Fitting a minibinder to an armadillo repeat protein

A surface rich in leucine and other nonpolar residues poses a problem of fit: a binder must cover it without crowding it, while accommodating the polar groups nearby. Here that surface belongs to an armadillo repeat-containing protein from Archelosauria, and the binder is a three-helix miniprotein of 63 residues.

Target sequence: FICRCLLAGLRLLTNLSVTNNYHHMMTDAILCFLHLLSAGNERTQIQVLKVLVNLSANPAMTRHLLSAQAPSLLSLFDNCINKEILLRALMFAANLNENMKNEEGIITQNQYSEDSIFSLLFGHSTQYAQKLLCLLHHHDTEVKEQVAKIITQRRGDALRQNW

Starting binder: MFKEEVKETIEEIEELFEMLKEKDLSDEEKVKIAIKILKLFIKIFEKNGGDLENPEFKKFFKD

Computed backbone of the complex, before any changes:
Amino acid sequence: FICRCLLAGLRLLTNLSVTNNYHHMMTDAILCFLHLLSAGNERTQIQVLKVLVNLSANPAMTRHLLSAQAPSLLSLFDNCINKEILLRALMFAANLNENMKNEEGIITQNQYSEDSIFSLLFGHSTQYAQKLLCLLHHHDTEVKEQVAKIITQRRGDALRQNW
Amino acid sequence: MFKEEVKETIEEIEELFEMLKEKDLSDEEKVKIAIKILKLFIKIFEKNGGDLENPEFKKFFKD
Repeated sequence: FICRCLLAGLRLLTNLSVTNNYHHMMTDAILCFLHLLSAGNERTQIQVLKVLVNLSANPAMTRHLLSAQAPSLLSLFDNCINKEILLRALMFAANLNENMKNEEGIITQNQYSEDSIFSLLFGHSTQYAQKLLCLLHHHDTEVKEQVAKIITQRRGDALRQNW
Repeated sequence: MFKEEVKETIEEIEELFEMLKEKDLSDEEKVKIAIKILKLFIKIFEKNGGDLENPEFKKFFKD
């Protein structure tokens, strides 16, 4: 029963997060979403990621997402992870990367803890980049295509900064 | 099996879920209630020591 209540709540939040109108009300729930992403079964993880993907598409939410603590986030990018989780985690990361490029005015890594989403995905650590390189060899074509798109996106960023 | 506080938290989640079925709620009220359900669920998780391998916590996900 409790698991049904949880999923119903997450489905409702997913539906109401399609537009940006209610995102400001969800900022204090971001840590709850990340806890459920860490602790939940695959059905819960997929539903939470649907909400997070919607939030990550909104530039106004970018700062709140990047500062949030998610020490287990990189485990979602392992080769063995269910593709529905993996694809949505990749979309989440891609949205945040795009929003960072558009908001140049701007968060340095020293403002974020090591376990923040910013530090895990966009910091100096190579762990996320290494996971992306491994995923280029994923058995699922859709996963490989999304990973290649992200890597191309990141290479474009590096070229822009270096010139 | 659980502390009395956990049983009270479960009952509160059930009450909030029934409120979500009401047709007169605004979208803003629905968001608030859904977030409260999530926070109460996390409270149960924290009361079990935050252990992902805790059998009592895993039981909630096998429903």

Nothing here is measured; both structures and outcomes are computed predictions. Each variant is made from the reference, the best design so far, and compared with it. Residues belong to the binder unless labelled as the target's.

1. D27W and E28I alter the start of helix 2, and F60I alters helix 3. D27 touches target L16 and hydrogen-bonds to target Y22, E28 lies against target Y22 and M25, and F60 has no steady partner. What this variant does to predicted binding is reduce it sharply. No reliable binding arrangement emerges, so blaming the bulky tryptophan or the missing aspartate is only an inference.

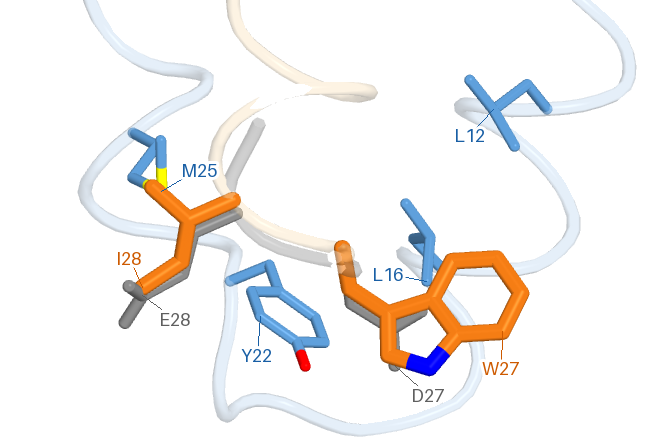
D27W and E28I near target L16, Y22 and M25, with old side chains gray, new ones orange and target residues blue. These views use one predicted model apiece and draw its polar contacts as dashes; the text counts only contacts that most of the models share.

2. F17Y, F41G and F61L replace three phenylalanines. F17 meets target C5 and A8, F41 covers target I2, L6 and L36, and F61 makes no lasting contact. Here is what they do: predicted affinity stays about the same. Y17 keeps the same partners, while G41 only grazes target L6. The ring at 41 appears dispensable, perhaps helped by I37 now reaching target C5.

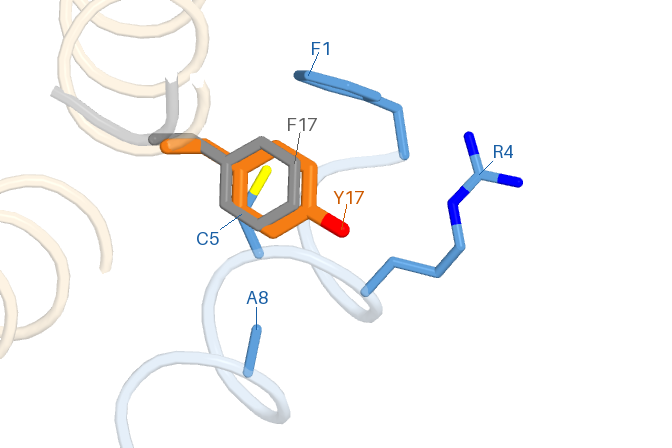
F17Y beside target F1, R4, C5 and A8.

3. F17Y, over target C5 and A8, is paired with I35W, which replaces a side chain resting among target L13, M26 and A29. With these changes, predicted affinity falls steeply, and the binder cannot be placed with confidence. Since Y17 is tolerated in variant 2, the likelier cause is a tryptophan too large for its space.

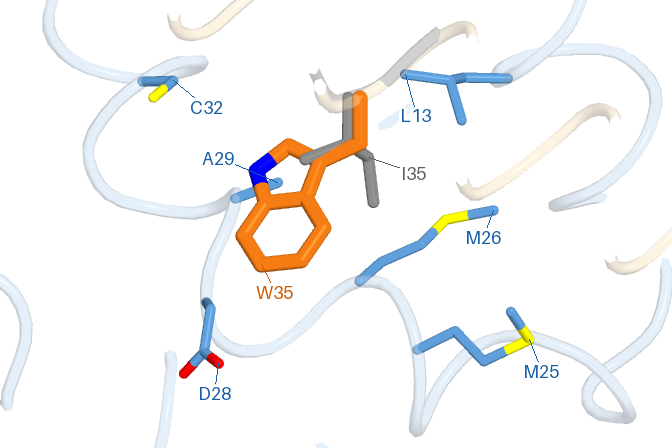
I35W among target L13, M26, A29 and their neighbors.

4. I13A, E28S and I42M come together. I13 touches target I2 and C5, E28 target Y22 and M25, and I42 target C32, H35 and L36. If the binder acquires them, the complex is expected to be about as stable as before. M42 keeps its partners, S28 retains only target M25, and A13 disengages. New helix 3 contacts from K59 and F60 may offset the losses.

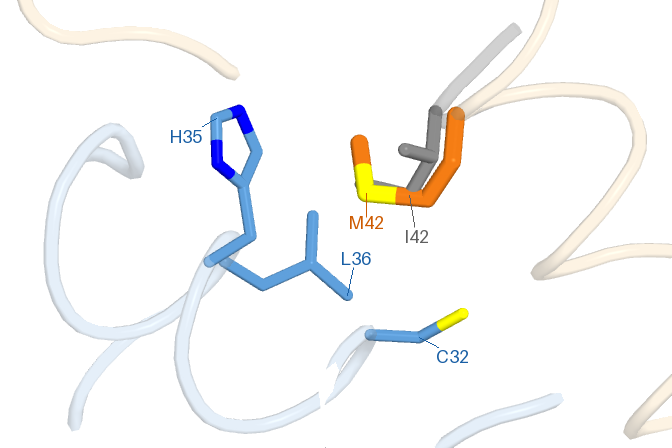
I42M against target C32, H35 and L36.

5. K30N and L38G accompany F61L in the tail. K30 lies on target L12, and L38 sits among target L6, L10, L13 and F33. Grafting these onto the reference leaves its modelled grip essentially unchanged. N30 still meets target L12, but G38 and L61 only brush the target. The contacts do not readily explain why losing a central leucine costs so little.

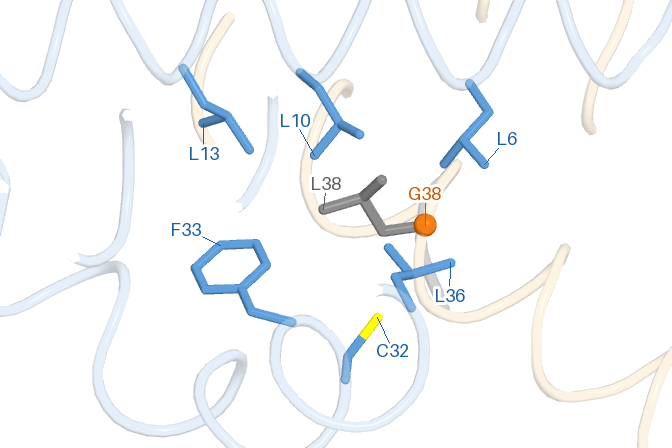
L38G facing target L6, L10, L13 and F33.

6. F17Y, at target C5 and A8, joins V31I, whose valine nestles among target L13, L16, Y22, M25 and M26. The predicted effect on binding is an improvement, and this variant becomes the reference. Y17 adds target F1, and I31 keeps the valine's partners. Its extra carbon may fill the hollow better, though neither change is tested alone.

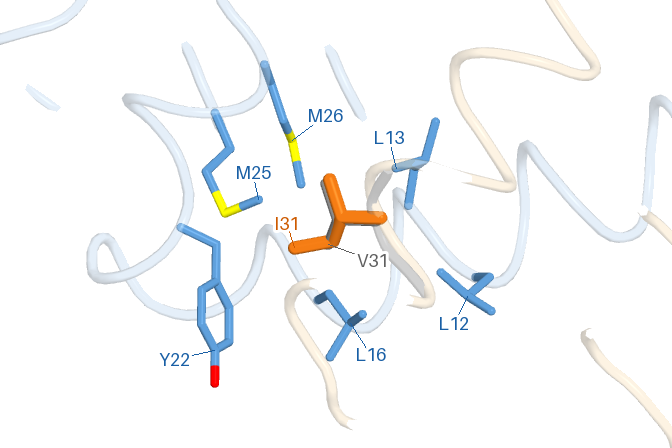
V31I among target L13, L16, Y22, M25 and M26.

7. L38I and F60L replace a leucine touching target L6, L10, L13, F33 and L36 and a phenylalanine grazing target C3. Here the pair keeps computed affinity roughly level. I38 holds only target L6 and L10, and L60 brushes target I2, again suggesting latitude at position 38.

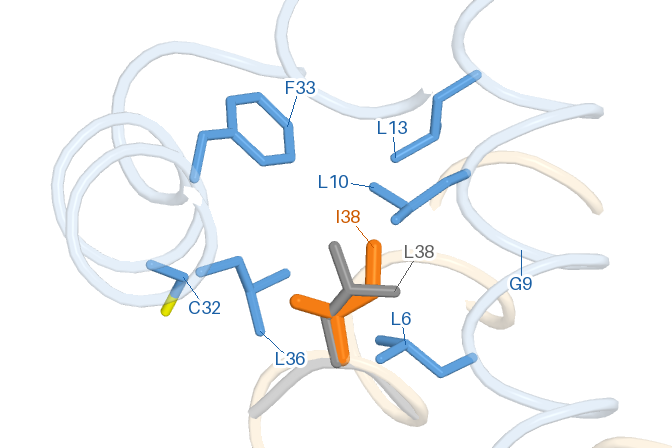
L38I near target L6, L10, L13, F33 and L36.

8. I31V restores valine in the hollow by target L13 and Y22, while L38M replaces the leucine spanning target L6 and L36. With both, predicted affinity stays about where it was. V31 keeps the same partners, and M38 trades target L10 and L13 for target A29 and C32. Either isoleucine matters little at 31 or methionine compensates.

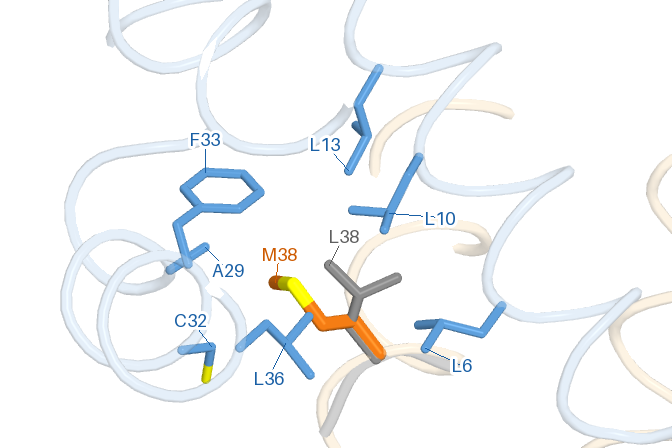
L38M amid target L6, A29, C32, F33 and L36.

9. E28I removes a charge beside target Y22 and M25, and F61L shrinks a residue grazing target A39. Given these changes, the modelled complex is about as stable as before. I28 touches only target M25, and L61 has no steady partner. Extra hydrophobicity at this edge seems to buy nothing.

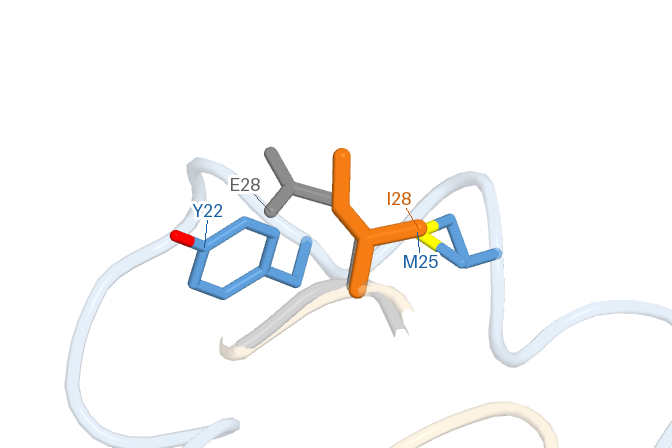
E28I beside target Y22 and M25.

10. I13Y and Y17I alter helix 1, which covers target F1, I2, C5 and A8, while D27V replaces the hydrogen-bond partner of target Y22. Grafting them onto the reference loosens its predicted grip. Y13 hydrogen-bonds to the target backbone, but I17 retains only target C5, and V27 cannot bond to target Y22. Either loss could outweigh the gain.

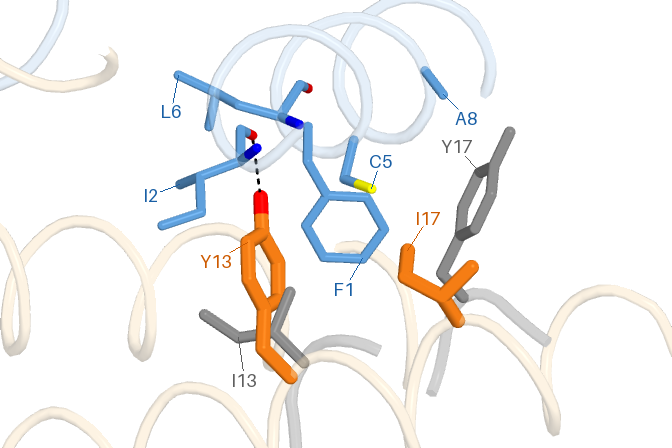
I13Y and Y17I along target F1, I2, C5, L6 and A8.

11. D27L replaces that same aspartate, and I31S alters the residue filling the adjacent hollow by target L13 and M26. What they do to computed binding is reduce it greatly. L27 still touches target L16 and Y22 but lacks the hydrogen bond, and S31 scarcely reaches the target. A small polar residue probably leaves this nonpolar hollow underfilled.

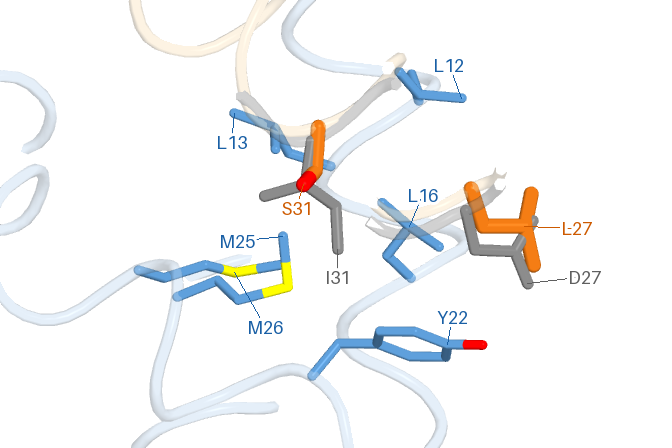
I31S and D27L near target L13, L16, Y22, M25 and M26.

12. I37T, K39M and E56D are combined. I37 grazes target C5 and L6, K39 forms a salt bridge with target D28 and touches target C32, and E56 has no steady partner. Here the changes lower predicted affinity. M39 keeps target C32 but loses the bridge, while T37 and D56 make no lasting contact. The lost charge is a plausible cause, but variants 2 and 4 lose the bridge without a net penalty, so T37 may contribute.

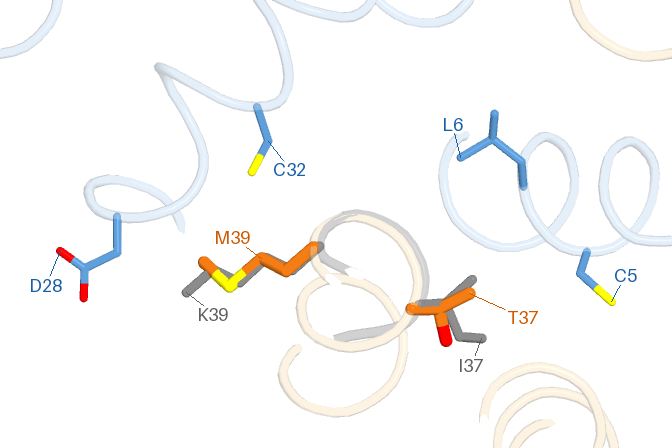
K39M and I37T with target C5, L6, D28 and C32.

13. F41Y, I42V and F45E alter the far end of helix 2. F41 touches target I2 and L6, I42 target C32, H35 and L36, and F45 target H35 and A39. With these, predicted affinity rises, giving a new reference. Y41 adds target C3 and L36, V42 keeps its partners, and E45 hydrogen-bonds to target H35. A polar partner may suit that histidine, though the credit cannot be divided.

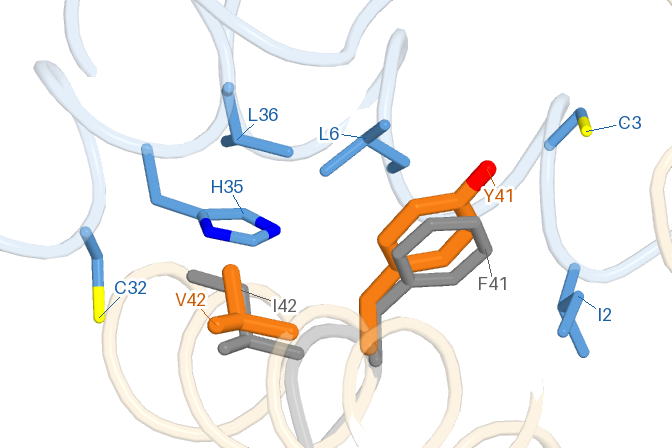
F41Y and I42V against target I2, C3, L6, C32, H35 and L36.

14. Y41G removes the ring lying on target I2, C3, L6 and L36, E45H swaps the partner of target H35, and D63N alters a residue brushing target N41 and R43. Once the binder acquires them, the complex is predicted to be more stable, and this becomes the reference. G41 hardly makes contact, N63 makes none steadily, and H45 preserves the hydrogen bond. E56 now bonds to the backbone of target F1, and F57 meets target I2, so removing the ring may let helix 3 approach.

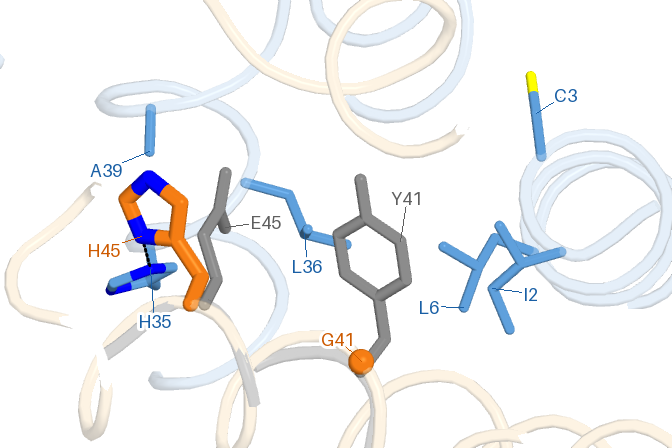
Y41G and E45H near target I2, C3, L6, H35 and L36.

15. E14R, L38I and K62S come together. E14 grazes target F1 and C5, L38 touches target L6, L10 and L36, and K62 hydrogen-bonds to the backbone of target S38 and A39. Adding them to the reference weakens its modelled grip. R14 rests on target F1 and I38 stays engaged, but S62 lets go. As L38I is tolerated in variant 7, the released tail is a likely cause.

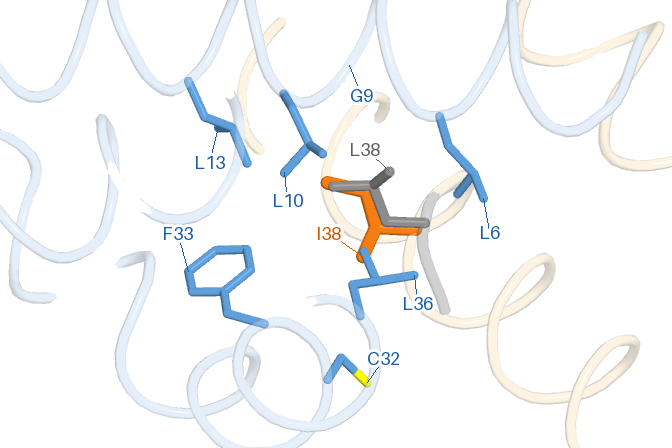
L38I facing target L6, L10, F33 and L36.

16. Y17K replaces the ring over target C5 and A8, K39E reverses the charge paired with target D28, and G49I alters a loop residue with no steady target contact. Their effect on predicted binding is a large reduction. K17 keeps only target C5, E39 loses the salt bridge, and I49 gains no partner, while several helix 3 contacts vanish. Repulsion from target D28 is plausible, as are the lost ring and a strained loop.

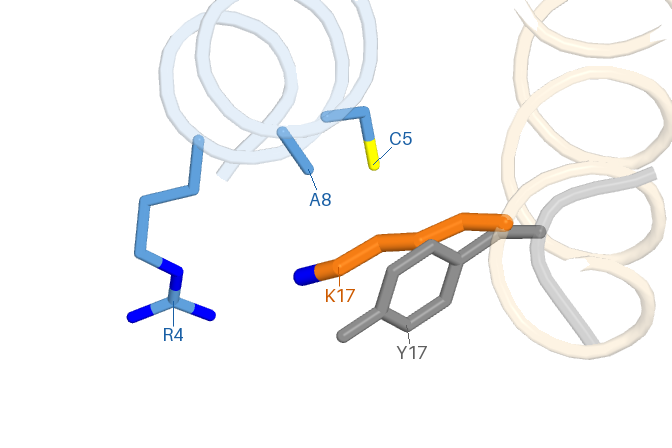
Y17K beside target R4, C5 and A8.

The best design is variant 14, predicted to bind far better than the start, with a confidently modelled interface. It carries F17Y, V31I, F41G, I42V, F45H and D63N.

Final binder: MFKEEVKETIEEIEELYEMLKEKDLSDEEKIKIAIKILKLGVKIHEKNGGDLENPEFKKFFKN

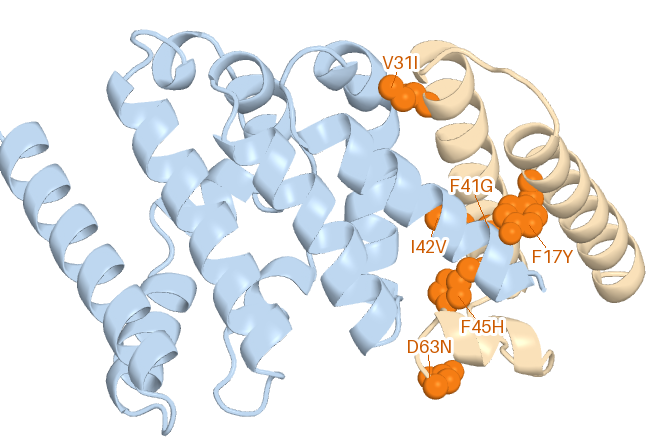
The final complex, with the target pale blue, the binder pale orange and side chains differing from the start as orange spheres.

The predictions favor a nonpolar face on helix 2, with medium aliphatic side chains at 31 and 35 around target L13, supported by an aromatic residue at 17 over target C5 and A8. Polar partners suit the margins: aspartate at 27 for target Y22, lysine at 39 for target D28, and a hydrogen-bonding residue at 45 for target H35. Positions 28 and 38 are more forgiving, and 41 can be small when helix 3 and the tail engage, with F60 against target L6, L7 and L10 and K62 on the target backbone. The predictions disfavor variants with tryptophan at 35, serine at 31, nonpolar residues at 27, no ring at 17, or no lysine at 39 or 62, although each lesson is inferred from combined changes.